Researcher: The target here, a DUF4397 domain-containing protein, ends in a run of aromatics: F, then Y, then Y. That greasy tail is the most distinctive part of the site, and the binder is a nanobody. What does a good design need there? These are the two chains, each numbered straight through from its first residue.
Target: MKTVQQKLTRRAGIIGMVCLLAATLSSCLKDHNNYVQPPVALVSVINASPDSDPVDFYLEPNRANTFPIRYGHGIDYVNAYPGKRTATFYVSGTKQKVAADTIDLTANKLYSVYLANTAGKRDVIFVADSIVQPAAGMASIRLANLSADAGTVDLVTSKDSVLASNKAYKQVSDFVTIKGNVTYTLNIRQKGTTTVLASLTNVNLRAGSVYTVWLQGIKAATDDKKLSADIQTNVFYY
Starting nanobody: QVQLQESGGGLVQPGGSLRLSCAASGTTSVLLGAGWYRQAPGKERELVASILFDDSIKYAESVEGRFTISRDNVKNTLYLQMNSLKPEDTAMYYCRDYITGSWGQGTQVTVSS

Modeller: Everything I say rests on computation: a model predicts each interface and scores it, and nothing is measured. In the starting model, the binder's Y98 lies on the target's F236 and Y237, and its backbone pairs with the backbone of F236. The binder's R96 holds target Y238. F53 fills a greasy pocket of L110, I131, V235 and Y237, while L52 touches Q133 and Y237. L32 and I99 cover the neighbouring patch around L42, and T27 and T28 bond with N79 and Y77.

Researcher: The first step combines T to S at position 27, L to P at position 52 and Y to S at position 98. Does predicted binding get worse or better?

Modeller: Much worse, most likely, so the starting design remains the current lead. S98 keeps the backbone pairing with target F236, and its side chain bonds to that residue's backbone, but the packing on F236 and Y237 is gone. P52 loses Q133, and S27 keeps only part of the bonding to N79. A small polar serine probably can't replace an aromatic ring here, though the mutations come together and the blame can't be divided.

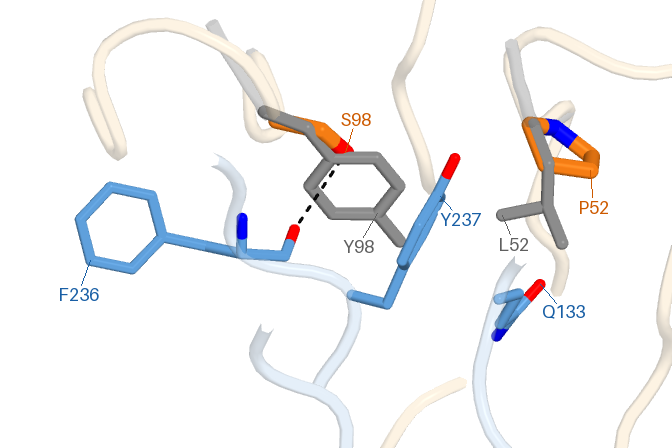
Y98S and L52P beside target residues Q133, F236 and Y237, with the old side chains in gray, the new ones in orange and the target in blue. Each close-up shows one of several predicted models, with close polar atoms joined by dashes; only those that persist from model to model count as bonds in the text.

Researcher: Next, L to P at position 32, Y to E at position 98 and T to V at position 100. Is this a stronger or a weaker candidate?

Modeller: Far weaker, by prediction, and the current lead stays. The model can't settle on a placement for this variant, so there are no new contacts to read. Before the change, L32 covers target L42, N108 and L110, Y98 sits on the aromatics, and T100 only grazes F236. One plausible problem is E98, which puts a negative charge where an aromatic ring was.

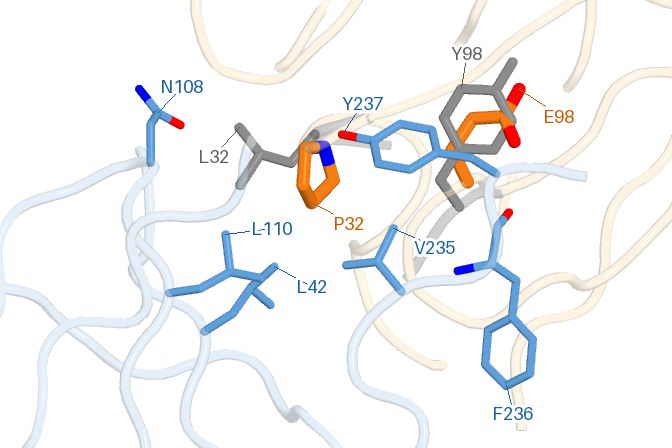
Y98E and L32P near target residues L42, N108, L110, V235, F236 and Y237.

Researcher: Now S to R at position 29, I to L at position 57 and I to V at position 99. A gain or a loss for binding, in your view?

Modeller: Seemingly a gain, and this variant becomes the current lead. S29 merely grazes target N79, whereas R29 lies across L42 and Y77. V99 keeps Y77 but gives up L42 and L110, and position 57 has no steady contact either way. The binder also shifts: the backbones of T28 and V30 now bond to N79, and F53's backbone bonds to Y237, while T27's backbone pairing with N79 is lost. The longer arginine probably helps by covering more surface, but no variant isolates it.

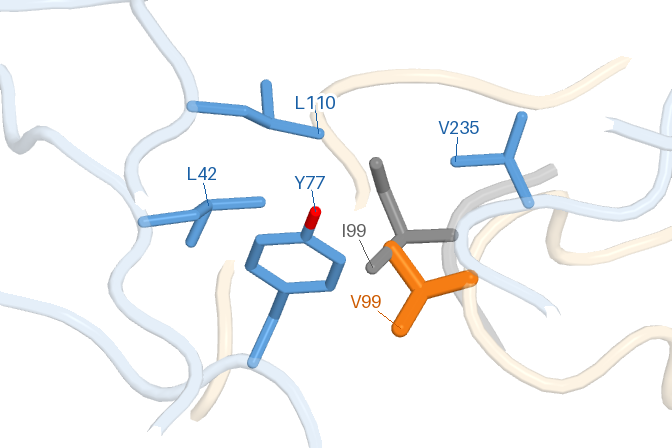
I99V beside target residues L42, Y77, L110 and V235.

Researcher: On that new lead, L to I at position 32, L to D at position 52 and Y to K at position 98. Verdict?

Modeller: Detrimental, according to the model, so the current lead holds. The contacts don't make this obvious. K98 still reaches target F236 and Y237, and D52 even gains an H-bond to Y237. Against that, I32 loses N108, and F53's backbone lets go of Y237. My inference is that charged side chains at 52 and 98 suit this greasy, aromatic surface poorly.

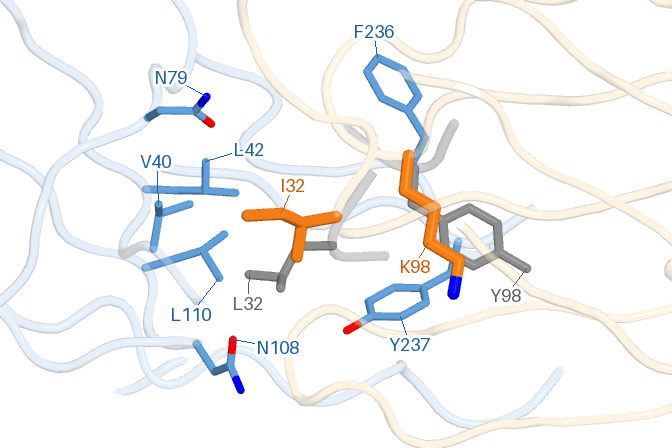
Y98K and L32I near target residues V40, L42, N79, N108, L110, F236 and Y237.

Researcher: Assess L to V at position 32, L to I at position 52 and Y to W at position 98. Is the variant likely to gain or lose affinity?

Modeller: Likely to lose a great deal of affinity, in the model's estimate, and the current lead is unchanged. W98 keeps both the backbone pairing with F236 and the packing on F236 and Y237. The visible losses are elsewhere: V32 only brushes target L42, and I52 has no steady contact where L52 had Y237. Side chains of a different size and shape may simply reach less well, though the tryptophan can't be cleared.

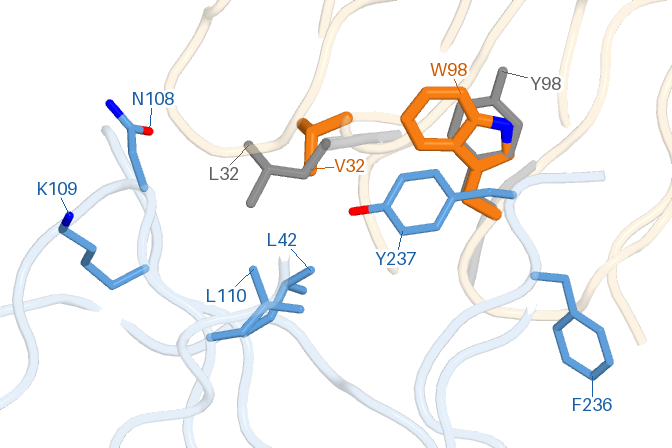
Y98W and L32V near target residues L42, N108, K109, L110, F236 and Y237.

Researcher: Take R to S at position 29, Y to F at position 98 and V to I at position 99. How does this fare against the current lead?

Modeller: It fares far worse, by prediction, and isn't carried forward. S29 gives up the packing on target L42 and Y77 for H-bonds to Q37 and N79. F98 holds the same contacts as Y98, and I99 reaches L42 and L110 as well as Y77. So the clearest loss is the arginine's cover, probably because serine is so much shorter. The missing hydroxyl of F98 could matter too.

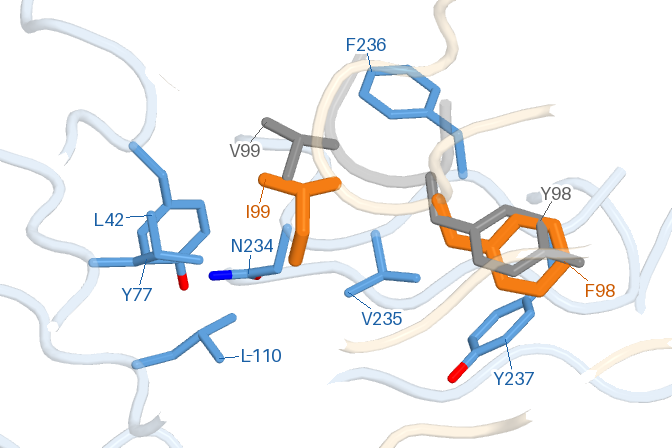
V99I and Y98F near target residues L42, Y77, L110, N234, V235, F236 and Y237.

Researcher: Then V to Y at position 30, F to Y at position 53 and T to S at position 100. Does binding get worse or better?

Modeller: Much worse, most likely, as the model sees it; the current lead stays. Y30 adds target N79 to its contact with V40, and S100 grazes F236 just as T100 does. The change that stands out is in the pocket: Y53 keeps L110 and bonds to the backbone of I131, but loses its packing on I131, V235 and Y237. The added hydroxyl is probably a poor match for such greasy surroundings.

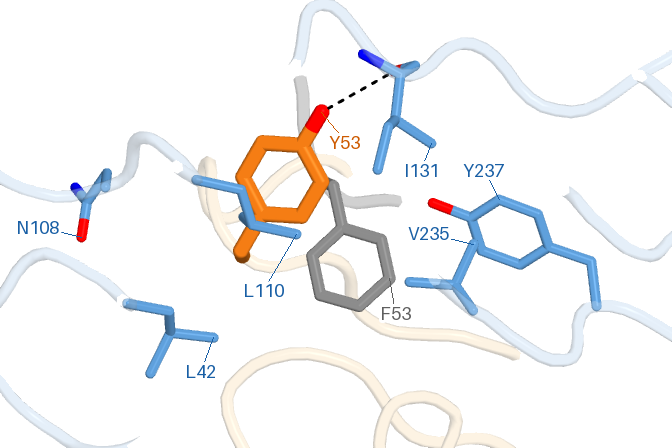
F53Y beside target residues L42, N108, L110, I131, V235 and Y237.

Researcher: What about F to L at position 53, K to R at position 58 and Y to S at position 98? Stronger or weaker?

Modeller: Far weaker, it seems from the prediction, and the current lead stands. The model finds no placement it trusts. In the lead, F53 fills the pocket, K58 bonds to target Q133, and Y98 covers F236 and Y237. Losing aromatic rings at both 53 and 98 is a reasonable suspect, but the mutations can't be separated.

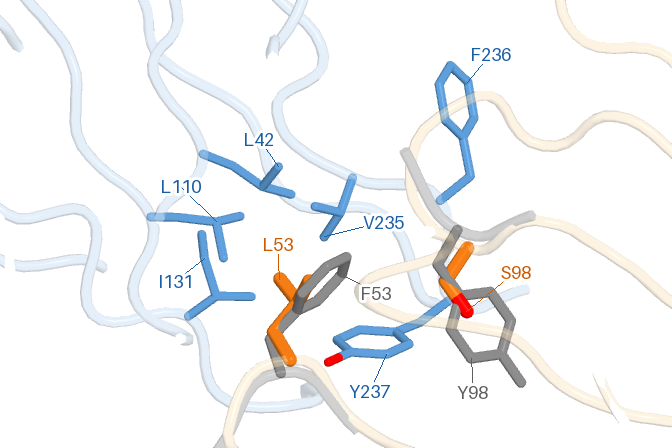
F53L and Y98S near target residues L42, L110, I131, V235, F236 and Y237.

Researcher: L to T at position 52, Y to F at position 98 and T to N at position 100: a gain or a loss?

Modeller: Seemingly a heavy loss, in computed terms, so the lead doesn't change. The contacts explain little of it. T52 still touches target Y237, F98 matches Y98 contact for contact, and N100 only grazes D76 and F236. The binder does shift, and R29 loses Y77. Threonine at 52 is more polar than leucine, which may count against it on this surface.

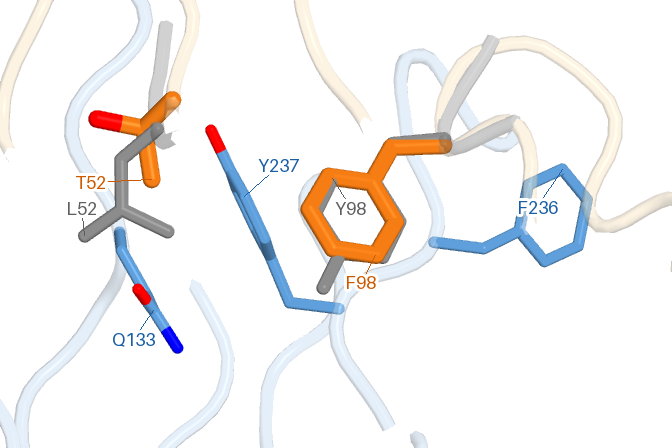
Y98F and L52T near target residues Q133, F236 and Y237.

Researcher: Verdict on L to V at position 52, Y to N at position 98 and V to F at position 99?

Modeller: Strongly detrimental, the model predicts; the current lead remains. V52 barely meets target Y237, and N98 keeps F236 but loses Y237. F99 swaps Y77 for L42, L110 and V235. Meanwhile F53 loses V235 and its backbone bond to Y237. The bulky ring at 99 may be crowding the pocket that F53 occupies, though the other two mutations also cost contact.

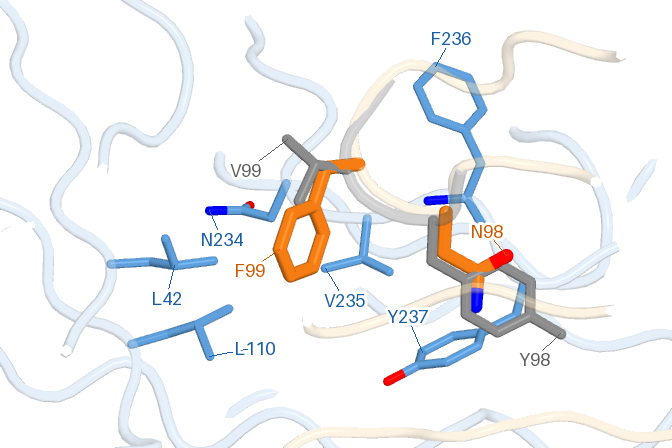
V99F and Y98N near target residues L42, L110, N234, V235, F236 and Y237.

Researcher: Assess F to M at position 53, Y to Q at position 98 and G to R at position 101. Gain or lose affinity?

Modeller: Likely to lose much affinity, on the model's reckoning, and the lead is kept. Again no reliable placement emerges, so the new contacts are unknown. Both M53 and Q98 replace a ring that packs on the target, and that loss of aromatic surface is the likeliest trouble. R101 replaces a glycine that only skims F236, and its share is unclear.

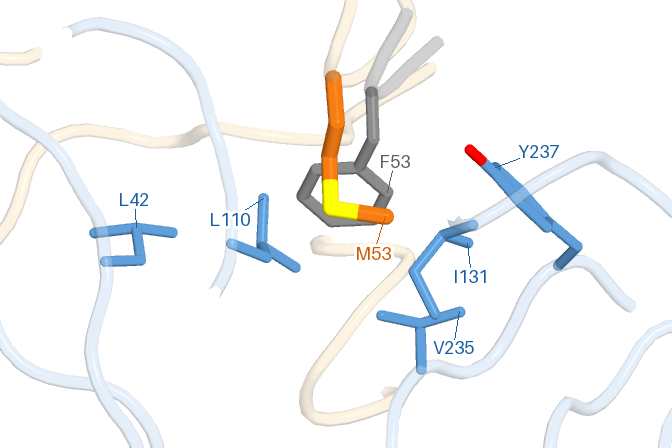
F53M beside target residues L42, L110, I131, V235 and Y237.

Researcher: How does the variant with L to N at position 32, R to Q at position 96 and G to A at position 101 compare with the current lead?

Modeller: It fares far worse in the prediction, so the lead stays put. N32 gains an H-bond to target N79 but loses N108. Q96 gives up the arginine's H-bonds to Y238 and only skims F236 and Y238. A101 does settle on F236. Glutamine is shorter than arginine and uncharged, which probably weakens the hold on Y238, but N32 may share the fault.

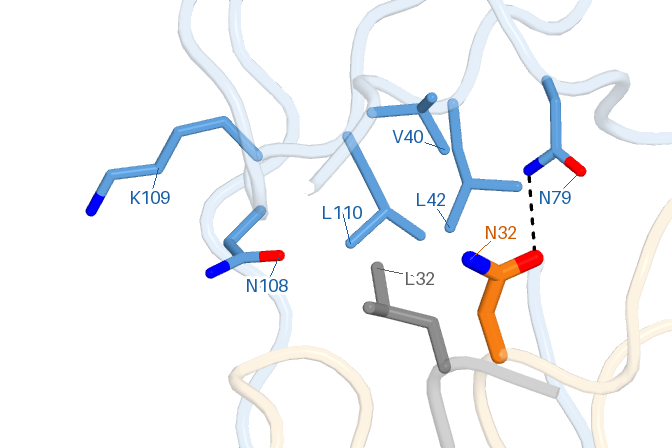
L32N beside target residues V40, L42, N79, N108, K109 and L110.

Researcher: Next come T to Q at position 28, T to P at position 100 and G to S at position 101. Worse or better?

Modeller: Much worse, most likely, going by the model, and the current lead is untouched. No dependable placement comes out. The old contacts don't explain it: T28 bonds to target N79 through its backbone, and T100 and G101 only graze F236. Proline's rigidity may disturb the loop at 100, but that is a guess.

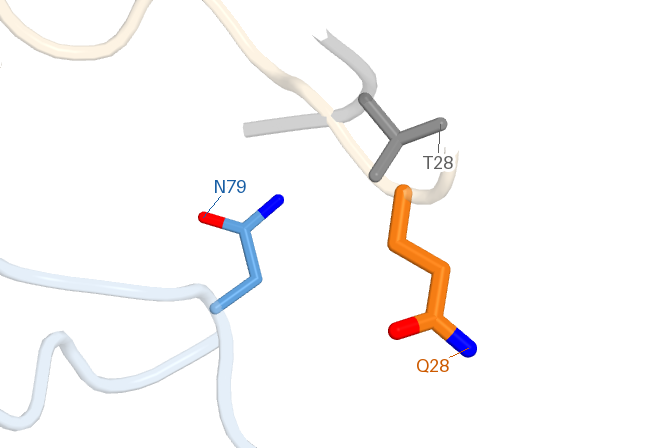
T28Q beside target residue N79.

Researcher: Consider R to K at position 29, F to S at position 53 and T to V at position 100. Stronger or weaker?

Modeller: Far weaker, it seems, in the computed ranking, and nothing is carried forward. The model can't place this variant with any confidence. R29 covers target L42 and Y77 in the lead, and K29 keeps the positive charge. S53 is the more drastic change, since a small polar group probably leaves the greasy pocket unfilled.

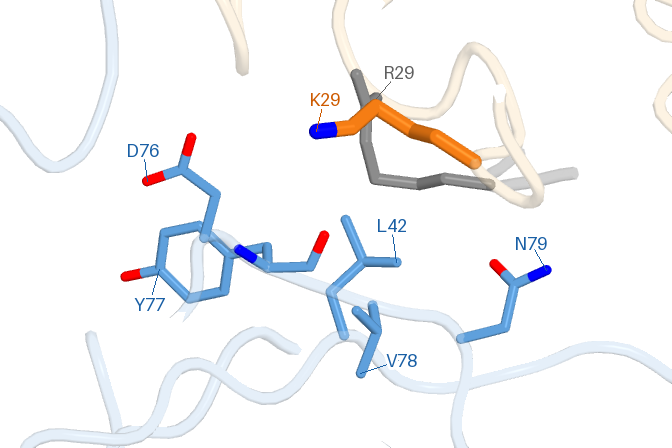
R29K beside target residues L42, D76, Y77, V78 and N79.

Researcher: Now D to G at position 55, R to K at position 96 and V to I at position 99. A gain or a loss?

Modeller: Seemingly a gain, by prediction, and this becomes the current lead. K96 loses the arginine's H-bonds to target Y238 but packs on both F236 and Y238. I99 recovers L42 while keeping Y77. D55 only grazes N108, and G55 has no steady contact. Isoleucine's slightly larger greasy side chain probably helps at 99, but the credit stays shared.

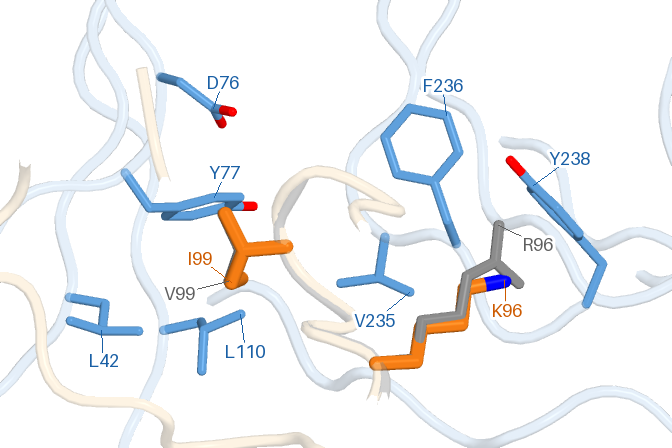
V99I and R96K near target residues L42, D76, Y77, L110, V235, F236 and Y238.

Researcher: From there, L to P at position 52, I to V at position 99 and G to S at position 101. Verdict?

Modeller: Detrimental, the model suggests, so the current lead stays. P52 still touches target Y237, and S101 now packs on F236, where G101 only skims it. V99, however, loses L42 again. The smaller valine probably covers less greasy surface, although the binder also shifts and P52 may matter.

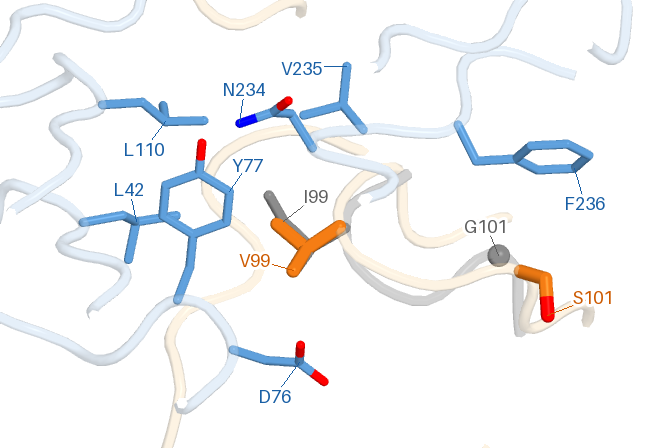
I99V and G101S near target residues L42, D76, Y77, L110, N234, V235 and F236.

Researcher: Assess T to D at position 28, L to I at position 57 and G to D at position 101. Gain or lose affinity?

Modeller: Likely to gain affinity, as predicted, and it takes over as the current lead. D101 forms a salt bridge with the target's R206 and packs on F236. D28 keeps the backbone bond to N79, and I57 still has no steady contact. The binder's Y37 and W103 now pack on Y238 as well. The pairing of opposite charges at 101 is the likeliest help, though it isn't tested alone.

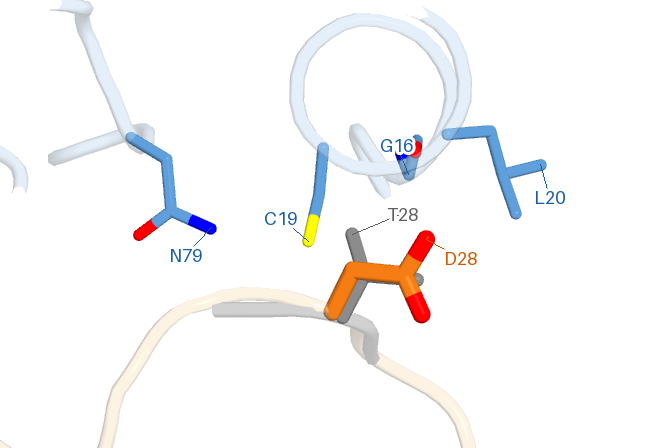
T28D near target residues G16, C19, L20 and N79.

Researcher: Which design is the best overall?

Modeller: That last one. It is predicted to be far better than the starting design, with a confidently modelled interface. It differs from the start at positions 28, 29, 55, 96 and 101; positions 57 and 99 are back to their original isoleucines.
Final nanobody: QVQLQESGGGLVQPGGSLRLSCAASGTDRVLLGAGWYRQAPGKERELVASILFDGSIKYAESVEGRFTISRDNVKNTLYLQMNSLKPEDTAMYYCKDYITDSWGQGTQVTVSS

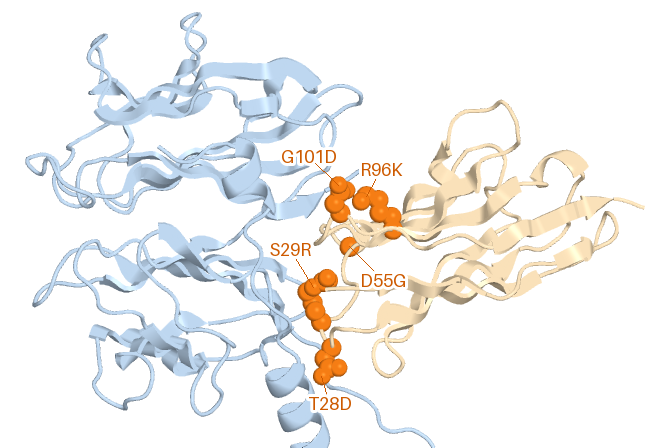
The whole final complex, with the target in pale blue, the binder in pale orange and the side chains that differ from the start as orange spheres.

Researcher: So what does this target want from a binder?

Modeller: The predictions favor greasy and aromatic cover over the target's tail, with charge placed only where it has a partner.

Keep Y98 on F236 and Y237. Every replacement tried there sits in a losing variant, even W and F, which keep the contacts. Keep F53 in its pocket too: Y, L, M and S all appear in losing steps. L32 and L52 look equally worth leaving alone. None of these is tested singly, so the doubt remains.

At 99, favor a mid-sized greasy side chain. Both I and V appear in winning and losing variants, I reaches L42 where V does not, and F appears only in a loss.

At 29, a long arginine over L42 and Y77 is favored; S and K both come with losses. At 96, keep a positive, long side chain against Y238: R and K both serve, while Q comes with a loss. At 101, aspartate facing R206 is favored, while R, A and S appear only in losing variants.

Position 28 touches N79 through its backbone, so its side chain shows less clearly; D is accepted, and Q comes with a loss. Avoid disturbing T100: it barely meets the target, yet every change there accompanies a large predicted loss, for reasons the contacts don't show.